The target is a gamma-butyrobetaine hydroxylase-like N-terminal domain-containing protein from unclassified Chloroflexota, possibly just one domain of it: MEPEEIEVDRPKAEIRIKWNDGHAGYTELSTLRWNCPCAACKGEMGQPGRLAFINRLNPEETRLSRLEAVGLYALKPVWEDGHETGLYTYEHLRDLCQCEECMAAKPGKFKNRRLVG

The starting binder is an antibody Fv: VH: QVQLVQSGGGVVQPRRSLRLSCAASGFTFKNYTMHWVRQAPGKGLEWVAVIQPLGNIKYYADSVKGRFTVSRDNSKNTLYLQMNSLRAEDTSVYYCARGPEGGSGSGLDYGVLGTWGQGTLVTVSS VL: QPVLTQPPSASGSPGQRVTISCSGSSSNSGVISFNWYQQLPGTAPKLLIYSDNKRHSGVPDRFSGSKSGTSASLAISGLQSEDEAVYYCAAVFKSNGDEVVFGGGTKLTVL

Structure prediction before any mutation:
Amino acid sequence: MEPEEIEVDRPKAEIRIKWNDGHAGYTELSTLRWNCPCAACKGEMGQPGRLAFINRLNPEETRLSRLEAVGLYALKPVWEDGHETGLYTYEHLRDLCQCEECMAAKPGKFKNRRLVG
Amino acid sequence: QVQLVQSGGGVVQPRRSLRLSCAASGFTFKNYTMHWVRQAPGKGLEWVAVIQPLGNIKYYADSVKGRFTVSRDNSKNTLYLQMNSLRAEDTSVYYCARGPEGGSGSGLDYGVLGTWGQGTLVTVSS
Amino acid sequence: QPVLTQPPSASGSPGQRVTISCSGSSSNSGVISFNWYQQLPGTAPKLLIYSDNKRHSGVPDRFSGSKSGTSASLAISGLQSEDEAVYYCAAVFKSNGDEVVFGGGTKLTVL
């Protein structure tokens, strides 16, 4: 599955994706940042990353400066704090969908909202 | 030699549609972000739209959102602007412009419009 | 909405130095970079300065750019009659890095 259209909704602080299978969903920008897959954020080779050692993000870490398509397989957020090392595969983005249908299919996945501020 | 050759302008009535084209040569079109910029007669430059290399990430100025659609055909090295529901205030010379390579770039060269087409006039009059 | 403000006009005599200012909205966000464009009468704009202070290929070194915070300046030394044009600053703001914001333009007259 691949995105056909991608919209950054800055007032709602979401990315919204229409998929080629007809699904339309969204992911909050804070959720996107808390799930950054890069080595610095997530960790690598058994070592924990930065996000394991904090309980709060600064607001500029969750404000999106821009969003780039990378190849045919991923998106790269560029955040206002200058972070741009996270490559989110389309599969990962679909897993992070927070629409009512997707959340009902995976109860508890977003039960504890991570802090910003 | 990098070139952007524009076509598709003209005189149209309000609420009608028009499609502008911008044919690229001399560079690997599919690797570049592309922009549209317009200039009303006697006025300054106004940014209109941007489209990333793959074509699925696009942004528009508030003044045209919902009415204009930017698109690209990378197999034909051509950038398009579909203008629907045209208004008198859309009367302008429209320029296509080449942005940076890729959707990424350093913060220092982001948004740089290095090569411009010659412009095409769109006149919306009743 | 970010705004760039330029003086509507500037003038100088041949051989003099002229400076054109560009001020960004101070209340919102940082500017990633400033660019400058020259538009000669009846022609498309052309890139003059990018990344705040770098000259585009073929631009004479008497053109220079600088940035201070959310403001930028274009300086033209050794002014020549062919420099008579409209000059636009443009910027990309951190708050929305996908858009380009243009200033209103400065009409330079060479006396």

Numbering runs sequentially along each chain. The site centres on the target strand from Ser65 to Ala69. Heavy CDR-H2 covers its Ala69 end and reaches target Ile6, Val8 and Leu72, while heavy CDR-H3 meets target Arg66. Light CDR-L3 takes the polar patch of target Ser65, Arg66 and Arg10. All structures here are computed, and the outcomes rest on predicted interface scores, not measured affinities. Each round edits the best design so far, called the reference.

## Round 1: heavy 57 and light 94

Tyrosine in place of heavy Ile57, with glycine in place of light Lys94, is far inferior by the score. In the reference, the isoleucine lies against target Ile6, Leu67, Glu68 and Ala69, and the lysine backbone hydrogen-bonds to target Ser65. The variant cannot be placed reliably. The ring may crowd its site, or glycine may loosen CDR-L3, but the two effects cannot be separated. Neither edit is kept.

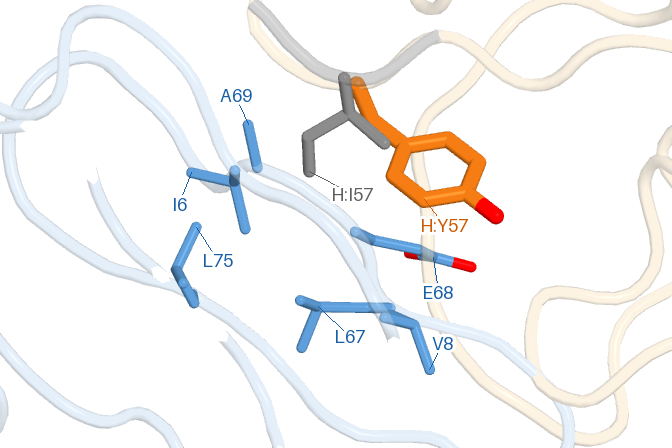
Tyrosine (orange) in place of heavy Ile57 (gray), with the variant laid onto the reference pose near target Ile6, Leu67, Glu68 and Ala69 (blue). In every panel, a dashed line is a polar contact in that particular model; the text counts only contacts that most of the models share.

## Round 2: heavy 104

Asparagine in place of heavy Ser104 leaves the score about level and is not adopted. The serine only grazes target Arg66 and Glu68, and the asparagine only Glu68, so this CDR-H3 swap probably has little contact to alter.

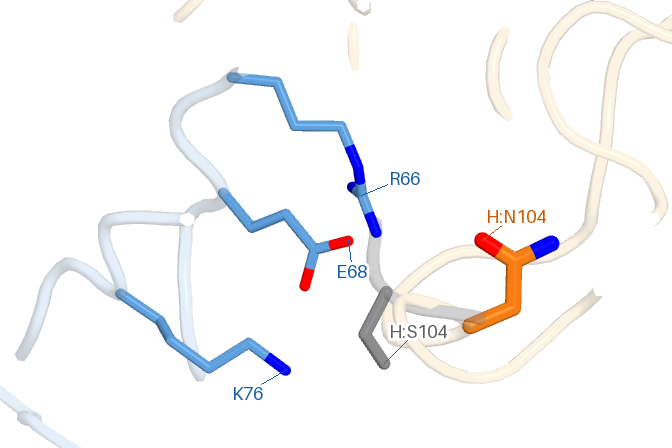
Asparagine in place of heavy Ser104, near target Arg66, Glu68 and Lys76.

## Round 3: heavy 59

With tryptophan in place of heavy Tyr59, the design is far inferior by the score. The tyrosine, in CDR-H2, rests on target Val8, whereas the variant has no dependable pose. Aromatic character alone seems insufficient, perhaps because the larger indole does not fit. Tyrosine stays.

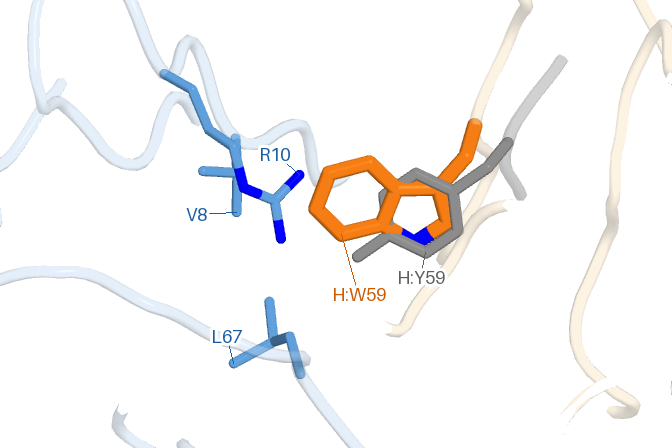
Tryptophan in place of heavy Tyr59, with target Val8, Arg10 and Leu67.

## Round 4: heavy 31 and light 97

Aspartate in place of heavy Asn31 and leucine in place of light Gly97 give a design far superior by the score, which becomes the reference. Heavy position 31, in CDR-H1, has no lasting target contact before or after. The leucine keeps glycine's backbone-to-backbone hydrogen bond with target Ser65 and adds packing against Ser65 and Arg66.

Nearby, light Lys94 settles against target Glu80, and light Asp98 moves its salt bridge from target Arg10 to Arg66. Hydrogen bonds are lost from heavy Gln52 to target Ala69 and from light Asn96 to target Arg10. Leucine is the likelier source of the gain, since it could shield the backbone bond and cover the arginine's aliphatic stem, but neither edit is tested alone.

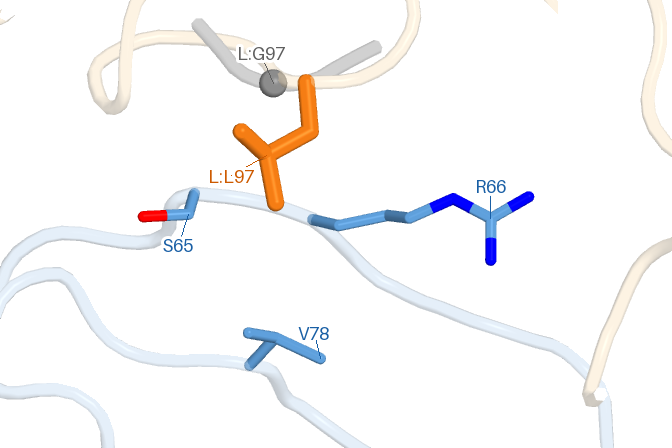
Leucine in place of light Gly97, with target Ser65, Arg66 and Val78.

## Round 5: heavy 103

Tyrosine in place of heavy Gly103 is inferior by the score and is dropped. In the current reference, this CDR-H3 glycine hydrogen-bonds through its backbone to target Glu68. Tyrosine holds no steady contact, and heavy Leu54 also comes off target Ala69, suggesting that the added bulk disturbs how the loops sit.

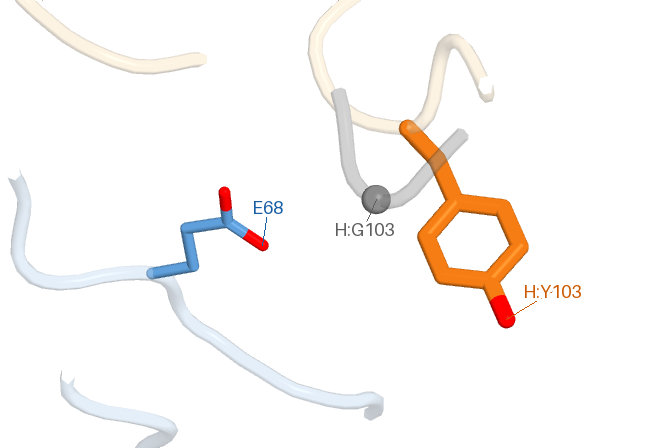
Tyrosine in place of heavy Gly103, near target Glu68.

## Round 6: heavy 55

Leucine in place of heavy Gly55 is superior by the score and is carried forward. Where glycine has no persistent contact, leucine packs against target Pro3, Ile6, Ala69 and Tyr90, a largely nonpolar cluster that should suit it. Elsewhere in CDR-H2, heavy Asn56 gains a hydrogen bond to the backbone of target Glu4, and both it and heavy Lys58 meet target Glu5. Heavy Leu54 loses target Leu72, apparently an affordable trade.

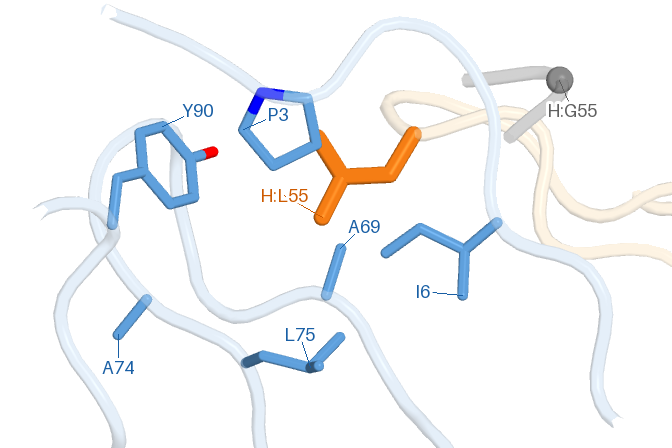
Leucine in place of heavy Gly55, with the old binder laid onto the new pose near target Pro3, Ile6, Ala69 and Tyr90.

## Round 7: heavy 30

Serine in place of heavy Lys30 makes no real difference to the score. Neither residue engages the target steadily from this CDR-H1 position, which plausibly explains the indifference. The reference stands.

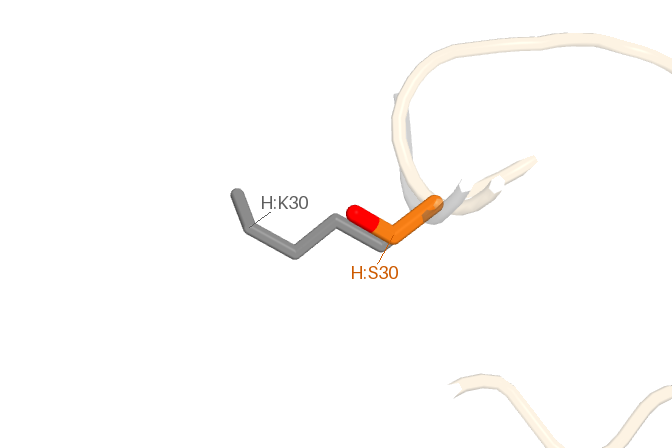
Serine in place of heavy Lys30, with no target residue close enough to draw.

## Round 8: light 96 and 98

Glutamine in place of light Asn96, together with tyrosine in place of light Asp98, proves far inferior by the score. Glutamine still lies against target Arg10 but lacks the hydrogen bond that asparagine again makes in this reference. Tyrosine still touches target Arg66 but cannot form the salt bridge.

Light Glu99 gains a salt bridge to target Arg10. However, light Lys94 loses a hydrogen bond to target Glu80, light Leu97 its packing on target Ser65, and heavy Ile57 its packing on target Glu68. The arginines seem to need well-placed polar partners, though either edit could account for the loss. Both are discarded.

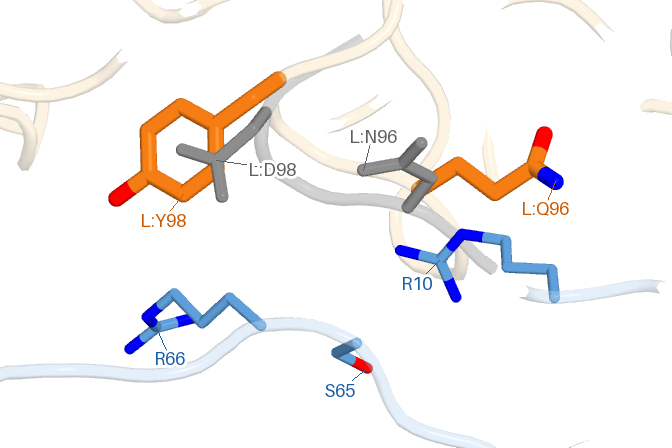
Glutamine in place of light Asn96 and tyrosine in place of light Asp98, with target Arg10, Ser65 and Arg66.

## Round 9: heavy 55

Putting tyrosine in place of heavy Leu55 yields a design inferior by the score. The ring keeps target Ala69 and Tyr90 but trades Pro3 and Ile6 for Leu72 and Leu75, hydrogen-bonding to Tyr90 and the Leu72 backbone. Heavy Leu54 regains target Leu72. Meanwhile, heavy Asn56 loses its hydrogen bonds to the backbone of target Glu4 and Ile6, and heavy Ile57 leaves target Glu68. The hold on the target's N-terminal strand appears to outweigh the new contacts. Leucine remains.

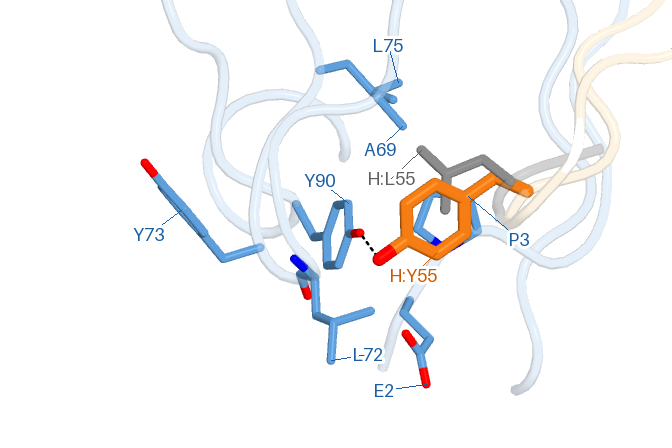
Tyrosine in place of heavy Leu55, with target Pro3, Ala69, Leu72, Leu75 and Tyr90.

## Round 10: heavy 105

Arginine in place of heavy Gly105 scores about the same and is set aside. Glycine just brushes target Glu68 and Lys76. Arginine could in principle pair with that glutamate, but it finds no stable partner on the target.

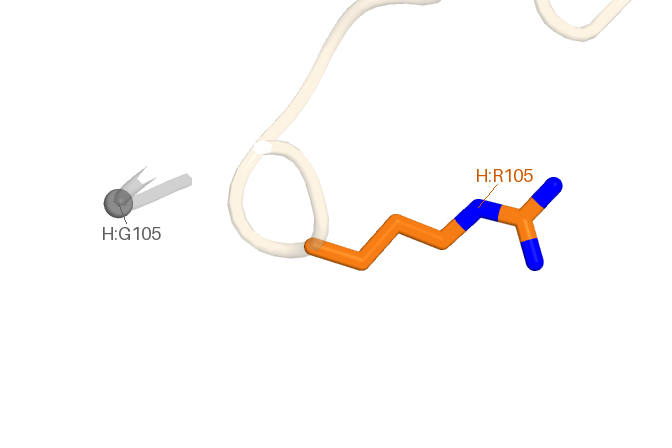
Arginine in place of heavy Gly105, with the old binder laid onto the new pose and no target residue near enough to draw.

## Round 11: heavy 54

With isoleucine in place of heavy Leu54, the design is superior by the score and takes over as the reference. Both side chains pack against target Ala69, so the contacts do not explain the gain. Branching nearer the backbone might improve the fit or steady CDR-H2.

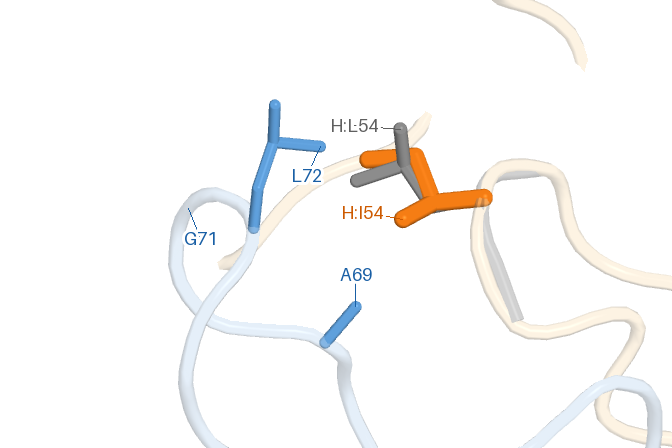
Isoleucine in place of heavy Leu54, with target Ala69, Gly71 and Leu72.

## Round 12: heavy 103 and 111

Tyrosine in place of heavy Gly103, paired with alanine in place of heavy Gly111, roughly ties with the reference. Gly103 by now only skims target Arg66, Glu68 and Ala69. Tyrosine packs against the latter two, but heavy Ile57 loses target Glu68, which may offset that. Heavy position 111 has no consistent contact either way. Neither edit is retained.

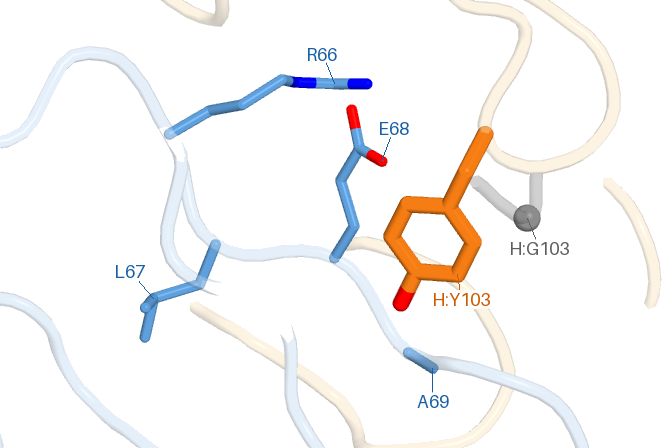
Tyrosine in place of heavy Gly103, beside target Arg66, Leu67, Glu68 and Ala69.

## Round 13: light 93

Tyrosine in place of light Phe93 is essentially neutral by the score. Neither ring has a settled target contact from this CDR-L3 position. A hydrogen bond appears between the heavy Gly103 backbone and target Arg66, without evident benefit, and phenylalanine stays.

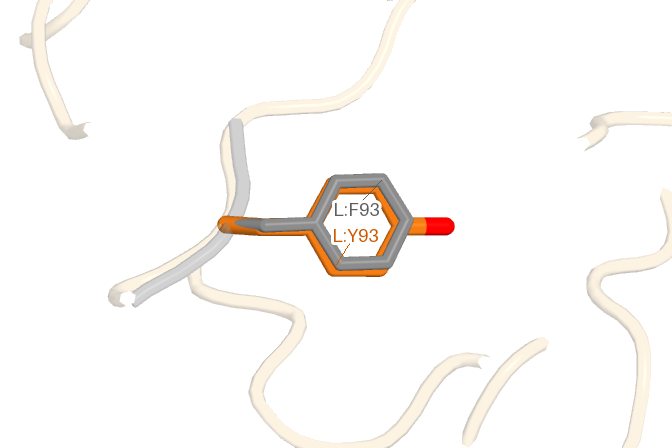
Tyrosine in place of light Phe93, with no target residue within drawing range.

## Round 14: heavy 103 and light 33

The combination of tyrosine in place of heavy Gly103 and alanine in place of light Ser33 is inferior by the score, so the reference holds. Tyrosine replaces glycine's glancing contacts with packing on target Glu68 and Ala69 and a hydrogen bond to the Ala69 backbone. Light position 33, in CDR-L1, makes no sustained contact in either form. These contacts do not account for the decline, and neither edit can be singled out.

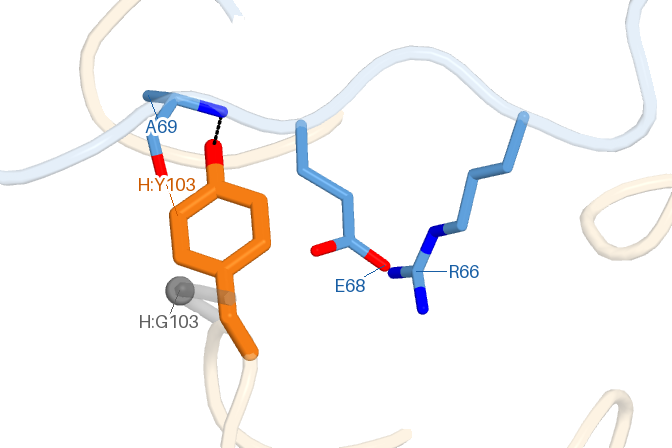
Tyrosine in place of heavy Gly103, with target Arg66, Glu68 and Ala69.

## The resulting design

The best design comes from round 11 and is far superior to the start by the score, with a confidently predicted interface. It carries heavy Asp31, Ile54 and Leu55 and light Leu97: VH: QVQLVQSGGGVVQPRRSLRLSCAASGFTFKDYTMHWVRQAPGKGLEWVAVIQPILNIKYYADSVKGRFTVSRDNSKNTLYLQMNSLRAEDTSVYYCARGPEGGSGSGLDYGVLGTWGQGTLVTVSS VL: QPVLTQPPSASGSPGQRVTISCSGSSSNSGVISFNWYQQLPGTAPKLLIYSDNKRHSGVPDRFSGSKSGTSASLAISGLQSEDEAVYYCAAVFKSNLDEVVFGGGTKLTVL

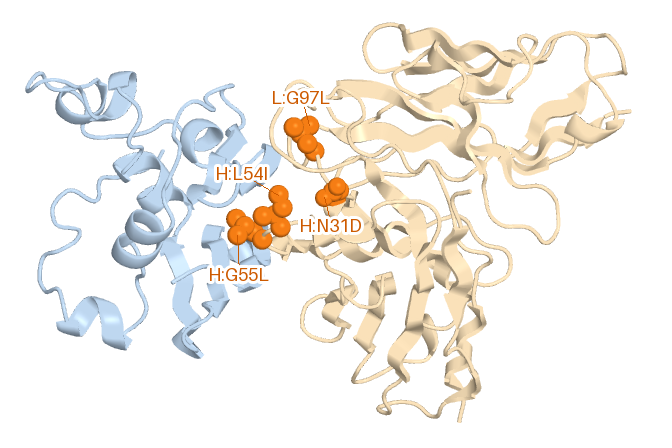
The final complex, with the target pale blue, the binder pale orange and side chains that differ from the start as orange spheres.

## What this target wants

The predictions favor an interface carried by heavy CDR-H2 and light CDR-L3. In CDR-H2 they favor aliphatic side chains: heavy Ile54 on target Ala69, heavy Leu55 among target Pro3, Ile6, Ala69 and Tyr90, and probably heavy Ile57 over target Ile6 and Leu67. Heavy Asn56 and Lys58 pair backbone to backbone with the target's N-terminal strand, and heavy Tyr59 covers target Val8 and Arg10.

In CDR-L3, the favored arrangement puts nonpolar light Leu97 over target Ser65 and Arg66. It is flanked by light Asn96, which hydrogen-bonds to target Arg10, and acidic light Asp98, which pairs with target Arg66. These preferences are less certain because they come from paired edits.

The predictions argue against tyrosine at heavy 55, tryptophan at heavy 59, and giving up both polar partners of the arginines. Tyrosine at heavy 103 never appears in a superior design, even when it adds contacts. Modelled binding seems to gain most from medium-sized nonpolar side chains that fill space while preserving the backbone pairing with the target's strands.